The target is a protein from Chitinophagaceae bacteria, annotated as containing an auto-transporter adhesin head GIN domain; the chain shown may be just one domain of it. The site spans strands and adjoining loops, with hydrophobic side chains among charged ones. The binder is a nanobody, numbered sequentially rather than by an antibody scheme.

Target: MKKQILLFIACFTGAMAFAQNAAKELFSNNSSRIAVNERAVNNLFSTTKGQTANLFLEGIGQLEILVNMNEWNEEKVRTIGGKLKGMEDAIITITQMDQPGSLIYEGSIISARKNSAFKITTSNGQVFFEKTEKDKIIVTD

Starting nanobody: QVQLQESGGGLVQPGGSLRLSCAASGSLANALLVGWYRQPPGKQREWVATILQFNILVYADSVKGRFAISRDNAKNTVYLQMNDLKPEDTAVYYCNALGFRGDSWGQGTQVTVSS

Computed backbone of the complex, before any changes:
């Protein structure tokens, strides 16, 4: 009885922990740079405003994005953005630039409460989430 | 560079209201967030409220339900409406906008809630 209850609790707790809060895990993770699959990032842009997009991050889990915006800024430039599920004070914004022979992604992940943030970059066809300090993210320069 | 200027502070009785303005010298349309902070007498600067992109509004627990942050992009201004003011709200209030090079703290605007 006690061992089965303890096993149930551990399995429940473990399963709930694994199914939860990749956003909090992302911000607590010690890696300075996370490689992200470019096709997975591209697939986010298929998600309409009001729906949830998913992005798997190796070593972190499934990041869920409640999409608030998915709009063309101009021909071949498109921006998706929204809230990170599990962390109500955090947003992600990614701009896709469709260039000859490649897609370039730039963006940020920021939190109102936390000092850490992420810059989203593309290098040699690979997308990266680069951990930085929030005050070092510059949008207009 | 975009510069930010706080205004709208003053002396008010407990239970009263004030509206603070954070005016920008340029466009705020691309700002990732605009945050309000305050420094009470003899205390560290503390976060009050933030408006993020997509009009996501976040408040410190101490002001939730009493303060409201909003943005007017046509005027390049962010507002902090402060209702039901209490003596503990007495502070110098500052704004800051992430994503602009002018993210240094300005002089702020004094809010005094008299007992």
């Amino acid at each position: 009885m006690k061992k089965q209850i303890l096993l149930f609790i551990a399995c429940f707790t473990g399963a709930m922990a694994f199914a939860q809060n990749a956003a909090k895990e992302l911000f607590s993770n010690n890696s300075s740079r996370i490689a992200v699959n470019e096709r997975a990032v591209n697939n986010l842009f298929s998600t309409t405003k009001g729906q949830t997009a998913n992005l798997f991050l190796e070593g972190i889990g499934q990041l869920e994005i409640l999409v608030n915006m998915n709009e063309w800024n101009e021909e071949k430039v498109r921006t998706i953005g929204g809230k990170l599920k599990g962390m109500e004070d955090a947003i992600i914004t990614i701009t896709q630039m469709d260039q000859p022979g490649s897609l370039i992604y730039e963006g940020s992940i920021i939190s109102a409460r936390k000092n850490s943030a992420f810059k989203i970059t593309t290098s040699n066809g690979q997308v990266f989430f680069e951990k930085t300090e929030k005050d070092k993210i510059i949008v207009t320069d | 560079q975009v510069q930010l200027q706080e205004s709208g502070g003053g002396l008010v009785q407990p239970g009263g209201s004030l509206r603070l303005s954070c005016a920008a010298s340029g466009s705020l349309a691309n700002a990732l967030l605009v945050g309000w902070y305050r420094q009470p007498p003899g205390k560290q600067r503390e976060w009050v409220a933030t408006i993020l992109q997509f009009n996501i509004l976040v408040y410190a627990d101490s002001v939730k339900g009493r303060f409201a942050i909003s943005r007017d992009n046509a005027k390049n201004t962010v507002y902090l409406q402060m209702n039901d003011l209490k003596p503990e709200d007495t502070a110098v209030y500052y704004c800051n906008a992430l994503g602009f090079r002018g993210d240094s703290w300005g002089q702020g605007t004094q809010v005094t809630v008299s007992s």

All structures and binding effects here are computed predictions, not measurements. Each round changes the nanobody and is compared with the parent, the best design so far.

## Round 1: position 100

The change is Phe100Pro in CDR3, where the phenylalanine has no steady target contact. The variant ranks lower and cannot be placed reliably on the target. Proline restricts the backbone, but the contacts do not explain this result.

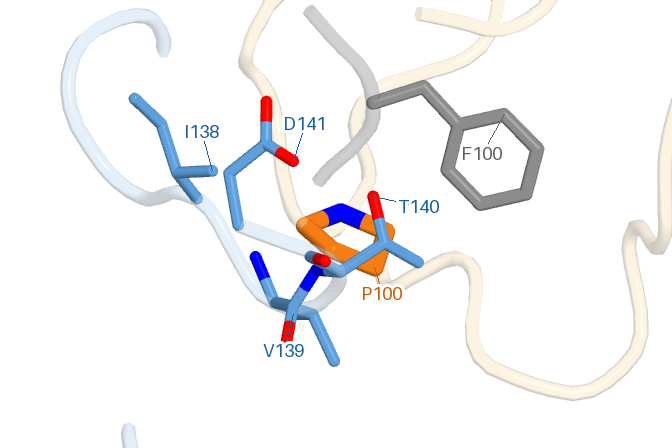
Phe100Pro laid onto the parent's pose near target Ile138 to Asp141, with the old side chain gray, the new one orange and target residues blue. Throughout, dashed lines are the polar contacts of just the one model drawn; only those that persist from model to model count as bonds in the text.

## Round 2: positions 32, 53 and 56

Leu32Trp, Gln53Ser and Ile56Val come together. In CDR1, Leu32 rests against target Ile110, Ile137 and Val139; in CDR2, Gln53 hydrogen-bonds to target Thr93 and Ile56 meets Lys83. The set is predicted to impair binding, leaving the pose uncertain. Tryptophan may be too bulky for the leucine's place, though no change is isolated.

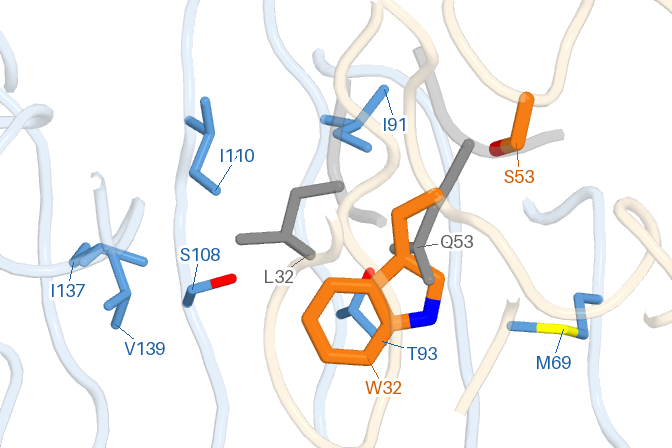
Leu32Trp and Gln53Ser, with target Thr93, Ile110, Ile137 and Val139.

## Round 3: positions 33, 101 and 103

Next are Leu33Phe, Arg101Lys and Asp103Asn. Leu33 lies against target Lys134, while Arg101 and Asp103 only graze target Ile138 and Asp135, respectively. This combination ranks lower, with no dependable pose. One possibility is that a rigid ring fits poorly beside Lys134.

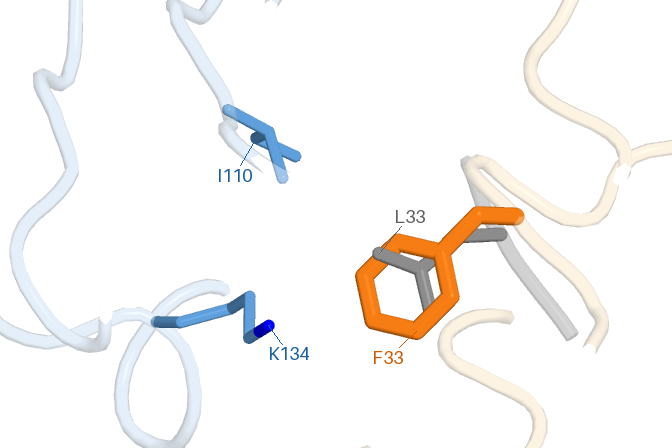
Leu33Phe beside target Ile110 and Lys134.

## Round 4: positions 53, 54 and 103

Asp103Asn now accompanies Gln53Asn and Phe54Leu. Asp103 skims target Asp135, Gln53 bonds to Thr93, and Phe54 covers target Asn68, Met69, Gly81 and Gly82. The prediction is severely damaging, and no clear pose emerges. Glycines leave backbone exposed, which a flat ring probably covers better than a branched leucine.

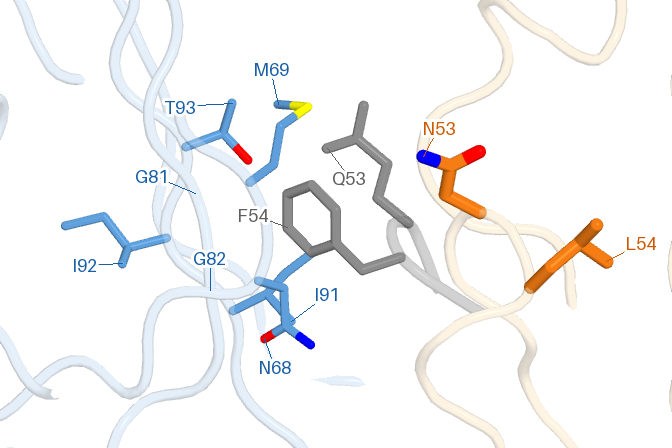
Phe54Leu and Gln53Asn on the parent's pose, with target Asn68, Met69, Gly81, Gly82 and Thr93.

## Round 5: positions 30 and 52

This round pairs Asn30Ser with Leu52Ile. Asn30 brushes target Val139 and Thr140, and Leu52 nestles against target Ile91 and Ile110. The pair ranks far lower, its placement unresolved. Isoleucine is equally hydrophobic but branches nearer the backbone, so shape may matter at 52, although Asn30Ser could contribute.

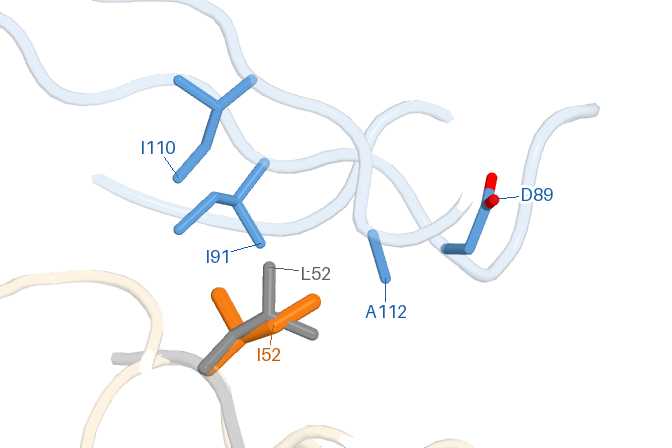
Leu52Ile on the parent's pose, near target Ile91, Ile110 and Ala112.

## Round 6: positions 55 and 99

The changes are Asn55Asp and Gly99Ala. Asn55 has no lasting contact, while Gly99 shares a backbone hydrogen bond with target Val139. Together they are predicted to be advantageous, and both enter the parent.

Neither new residue holds a steady contact. Binder Leu98 also loses target Asp135, and binder Lys64 approaches the like-charged target Arg113, so the contacts leave the gain unexplained.

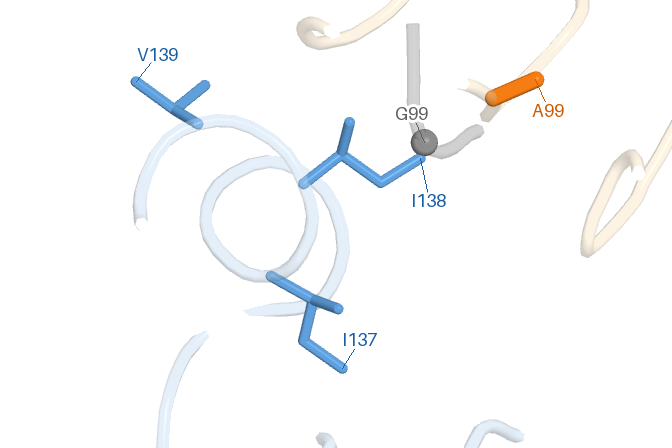
Gly99Ala alongside target Ile137, Ile138 and Val139.

## Round 7: positions 98 and 99

Leu98Ile comes with the reversion Ala99Gly. Leu98 touches target Lys134, and Ala99 has no steady partner. The pair is predicted to be tolerated, ranking about the same, and the parent stays.

Ile98 meets Lys134 and Asp135, and Gly99 makes backbone hydrogen bonds with target Ile137 and Val139, while binder Leu52 loses target Asp89. Extra hydrogen bonds need not mean a net gain, perhaps because a more flexible loop costs more to order.

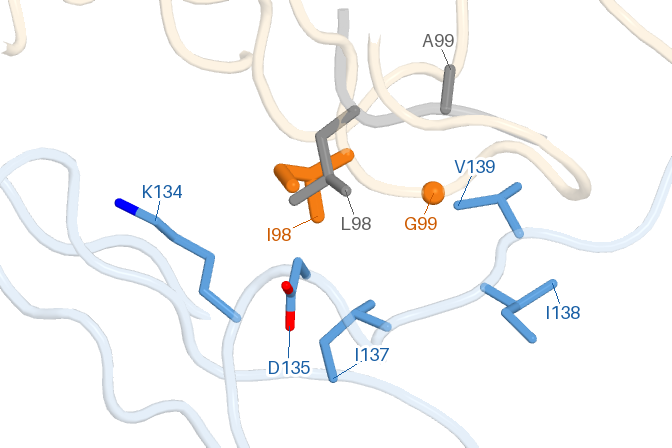
Leu98Ile and Ala99Gly, with target Lys134, Asp135, Ile137 and Val139.

## Round 8: positions 50, 54 and 100

Here the changes are Thr50Met, Phe54Asn and Phe100Gln. Thr50 sits against target Ala112, Phe54 covers its patch plus target Ile91, and Phe100 has no stable contact. Predicted binding is greatly impaired, with no trustworthy pose. A small amide probably cannot replace the ring at 54, and methionine may crowd Ala112.

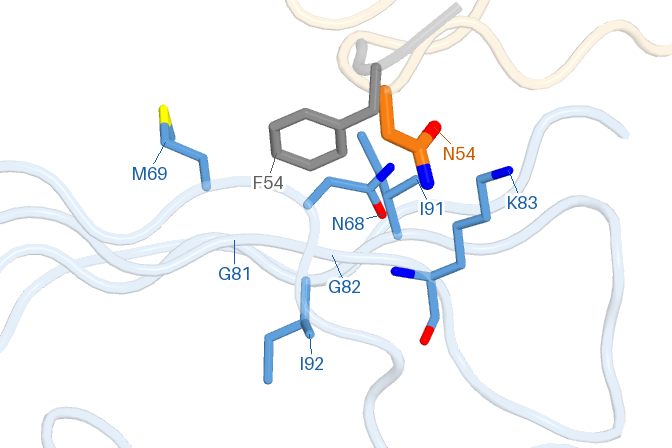
Phe54Asn on the parent's pose, facing target Asn68, Met69, Gly81, Gly82 and Ile91.

## Round 9: position 103

Asp103Asn is tried alone, at a residue with no steady contact in this parent. It is predicted to improve binding and is carried forward.

Asn103 hydrogen-bonds to target Asp135. Swapping an acid for an amide plausibly removes repulsion while supplying a donor. Framework Tyr37 bonds to the backbone of target Ala112, and framework Trp47 takes up contact with Ala112 as binder Val58 loses it. Lys64 moves away from target Arg113. In hindsight, the companion changes probably caused the losses in rounds 3 and 4.

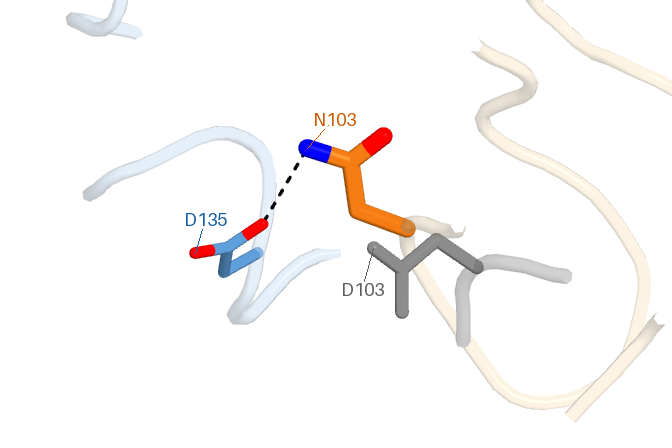
Asp103Asn next to target Asp135.

## Round 10: positions 50, 54 and 100

Thr50Trp, Phe54His and Phe100Ile are combined. Thr50 contacts target Ala112, Phe54 spans its patch and Thr93, and Phe100 now touches target Asp141. The design ranks much lower and has no settled pose. Histidine's smaller, more polar ring may suit the patch poorly, or tryptophan may not fit at 50.

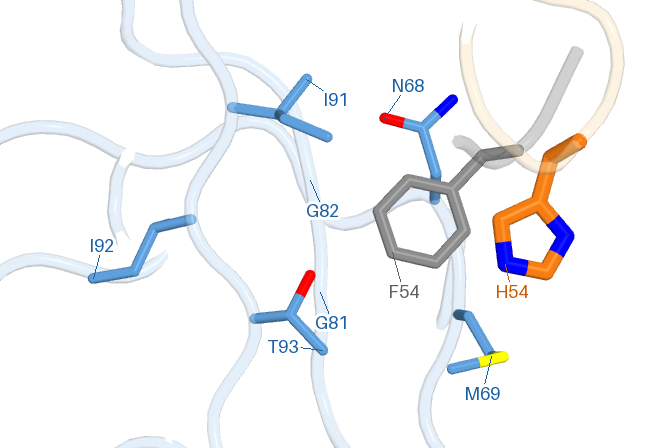
Phe54His on the parent's pose, with target Asn68, Met69, Gly81, Gly82 and Thr93.

## Round 11: positions 53, 56 and 58

CDR2 receives Gln53Leu, Ile56Pro and Val58Ala. The old residues hydrogen-bond to target Thr93, touch Lys83 and touch Asp89, respectively. The variant ranks higher and becomes the parent.

The pose shifts. Leu53 only skims target Ile91 and Thr93, but Pro56 meets Lys83, Asp89 and Ile91, and Ala58 meets Ala112 and Arg113. Binder Leu52 gains target Ser111 and Ala112, while Tyr37 and Trp47 lose Ala112 and Leu32 loses Val139. Compact side chains may let CDR2 settle closer, and the hydrogen bond from position 53 appears dispensable.

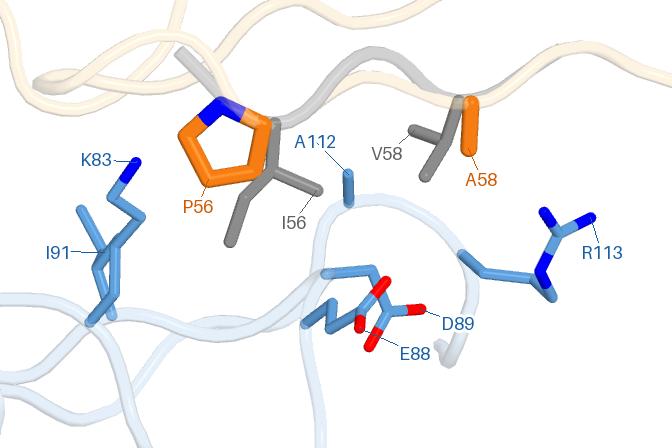
Ile56Pro and Val58Ala, with the parent laid onto the new pose near target Lys83, Asp89, Ile91, Ala112 and Arg113.

## Round 12: positions 33, 100 and 102

Leu33Ser, Phe100Pro and Gly102Ser follow. Leu33 contacts target Lys134 and Ile138, Phe100 now rests on Thr93, and Gly102 has no steady partner. The trio is predicted to be advantageous, and all three are kept.

Pro100 makes a backbone hydrogen bond with target Val139, necessarily through its carbonyl. Ser33 lightly touches target Ile110 and Lys134, and Ser102 grazes Ile138. Binder Leu98 gains Lys134 and Ile138, and Arg101 forms a salt bridge with target Asp141. Less bulk at 33 may make room for CDR3. Since Phe100Pro alone ranks lower in round 1, its effect seems to depend on its surroundings.

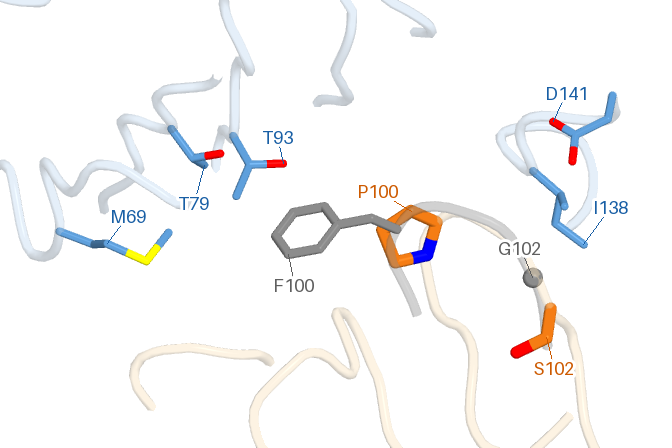
Phe100Pro and Gly102Ser, with target Thr93, Ile138 and Asp141.

## Round 13: positions 33, 54 and 102

The changes are Ser33Ala, Phe54Asp and Ser102Asp. Both serines make only light contact, while Phe54 covers target Asn68, Met69, Gly81, Gly82, Lys83, Ile91 and Thr93. The set is predicted to be highly damaging.

The pose moves, and none of the new residues holds a contact. Binder Trp47, Thr50 and Leu52 lose target Arg113, Ala112 and Ile110, respectively, though Tyr37 gains Ile138. Replacing a broad hydrophobic ring with a charge that is costly to bury is the likeliest cause.

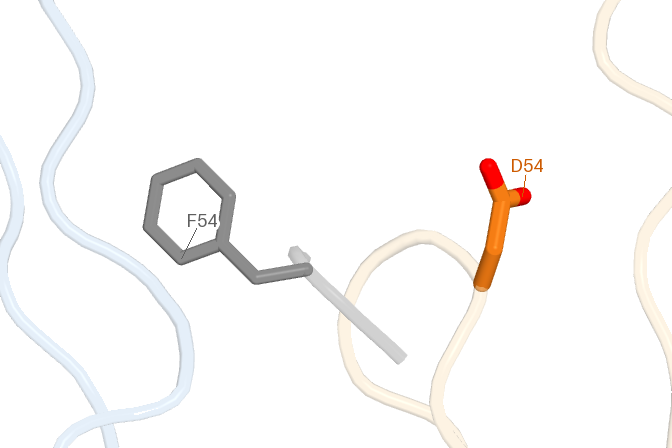
Phe54Asp, with the parent laid onto the new pose.

## Round 14: position 100

Pro100Thr replaces the residue whose backbone bonds to target Val139. Predicted binding is essentially unchanged, so the parent keeps proline. Thr100 retains the bond and also leans against Val139, suggesting that this backbone interaction does not require a proline ring.

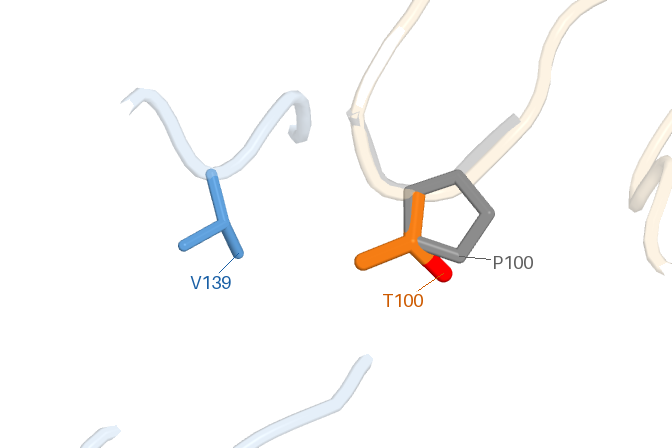
Pro100Thr beside target Val139.

## Round 15: positions 32, 59 and 101

Leu32Arg joins Tyr59Ala and Arg101Lys. Leu32 loosely borders target Ile91, Thr93, Ser108, Ile110 and Ile137. Tyr59 bonds through its backbone to target Arg113, and Arg101 touches Val139 and pairs with Asp141. The result ranks lower.

Arg32 contacts and hydrogen-bonds to Thr93, and Ala59 keeps the backbone bond. Lys101 holds no steady contact, and binder Leu98 loses target Ile138. The lost salt bridge is a plausible cause, since lysine keeps the charge but lacks arginine's reach and forked tip.

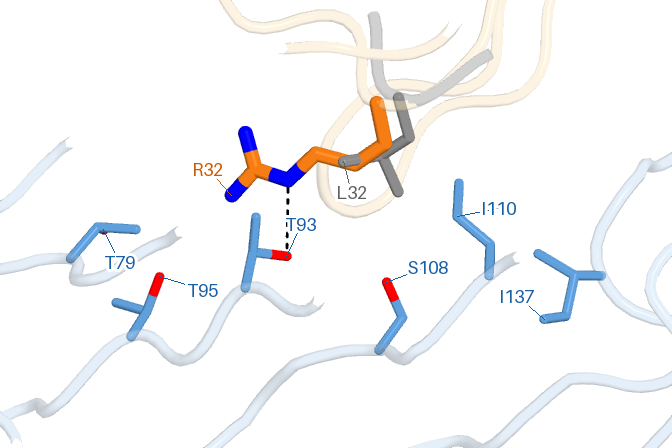
Leu32Arg among target Thr93, Ser108, Ile110 and Ile137.

## Round 16: positions 32, 33 and 98

This round combines Leu32Phe, Ser33Gly and Leu98Tyr. Leu32 and Ser33 lightly touch the surface around target Ile110, and Leu98 fits against target Lys134, Ile137 and Ile138. A large impairment of binding is predicted.

Phe32 presses on Thr93, Ser108 and Ile110, but Gly33 has no steady contact and Tyr98 keeps only Lys134. Binder Asn103 also loses Ile138. The added rings may keep CDR3 from seating against the target's isoleucines.

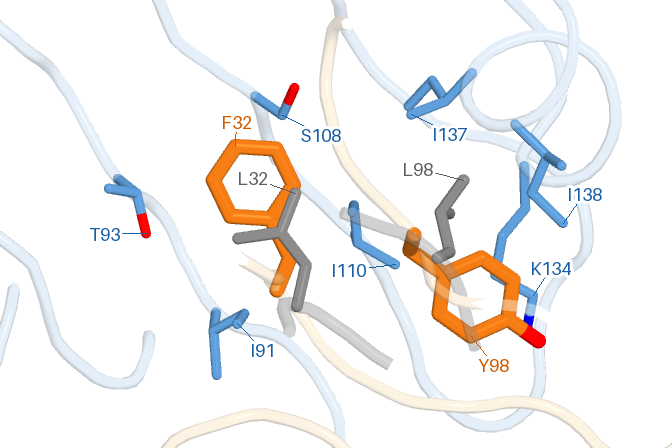
Leu32Phe and Leu98Tyr, with target Thr93, Ile110, Lys134, Ile137 and Ile138.

## Round 17: positions 50, 52 and 59

Thr50Val, Leu52Val and Tyr59Glu are introduced. Thr50 touches target Ala112, Leu52 fills the space by Ile91, Ile110, Ser111 and Ala112, and Tyr59's backbone bonds to Arg113. This design ranks far below the parent.

Val50 loses its contact, Val52 retains only Ile91, and Glu59 merely brushes Arg113 despite the opposite charge. Binder Pro56 loses Ile91, and Leu98 loses Lys134 and Ile138. Valine at 52 may be the wrong shape and too short, loosening the wider interface.

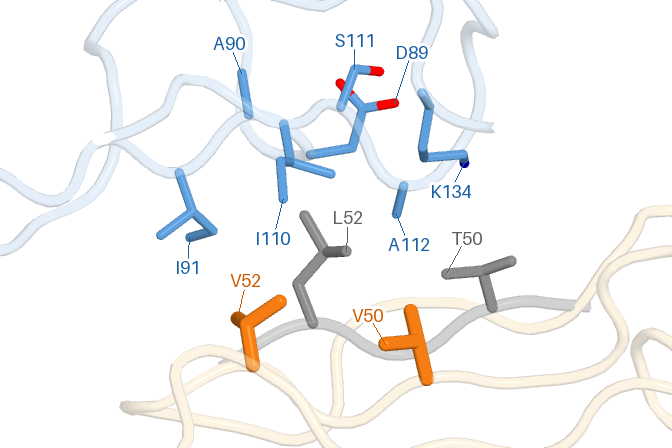
Leu52Val and Thr50Val, with target Ile91, Ile110, Ser111 and Ala112.

## Round 18: positions 52, 59 and 102

The changes are Leu52Tyr, Tyr59Lys and Ser102Thr. Leu52 lies between target Ile91 and Ile110 to Ala112, Tyr59 bonds to Arg113, and Ser102 grazes Ile138. They are predicted to be strongly damaging, and the pose becomes unreliable. Tyrosine may overfill the leucine's space, and lysine may be repelled by Arg113.

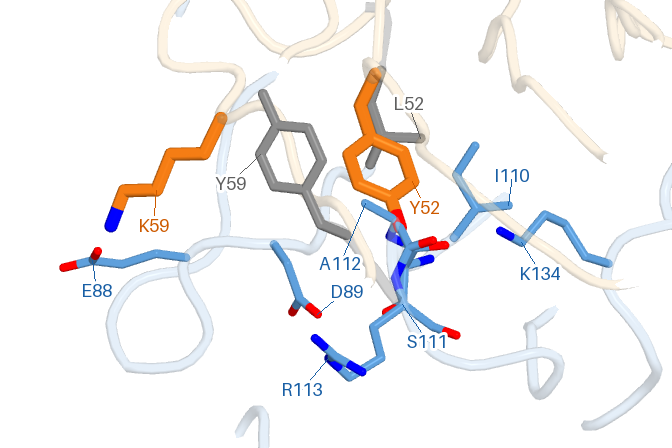
Leu52Tyr and Tyr59Lys on the parent's pose, near target Ile110, Ala112 and Arg113.

## What the predictions favor

The best design comes from round 12, ranks far higher than the start and has a confidently predicted interface. It carries Leu33Ser, Gln53Leu, Asn55Asp, Ile56Pro, Val58Ala, Gly99Ala, Phe100Pro, Gly102Ser and Asp103Asn.

Final nanobody: QVQLQESGGGLVQPGGSLRLSCAASGSLANALSVGWYRQPPGKQREWVATILLFDPLAYADSVKGRFAISRDNAKNTVYLQMNDLKPEDTAVYYCNALAPRSNSWGQGTQVTVSS

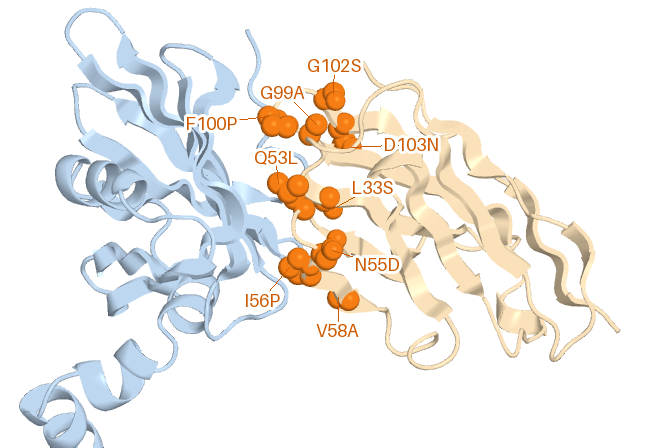
The final complex, with the target pale blue, the nanobody pale orange and side chains that differ from the start as orange spheres.

In CDR2, the predictions favor phenylalanine at 54 over the target patch around Gly81 and Gly82, and leucine at 52 against Ile91 and Ile110. Every variant replacing either ranks far lower, though always with other changes present. Compact Thr50, Pro56 and Ala58 suit the surrounding surface, while binder Trp47 and the backbone of Tyr59 engage target Arg113.

In CDR3, they favor an aliphatic residue at 98, with leucine reaching target Lys134, Ile137 and Ile138. Either proline or threonine at 100 supports the backbone bond to Val139, and arginine at 101 pairs with Asp141. Asparagine over aspartate at 103 is the only gain isolated by a single change, although the final Asn103 rests against Ile138 rather than bonding to Asp135.

The combined changes argue against larger side chains at 32, 33 and 50, tyrosine at 98, smaller or polar replacements for Phe54, and even conservative swaps for Leu52.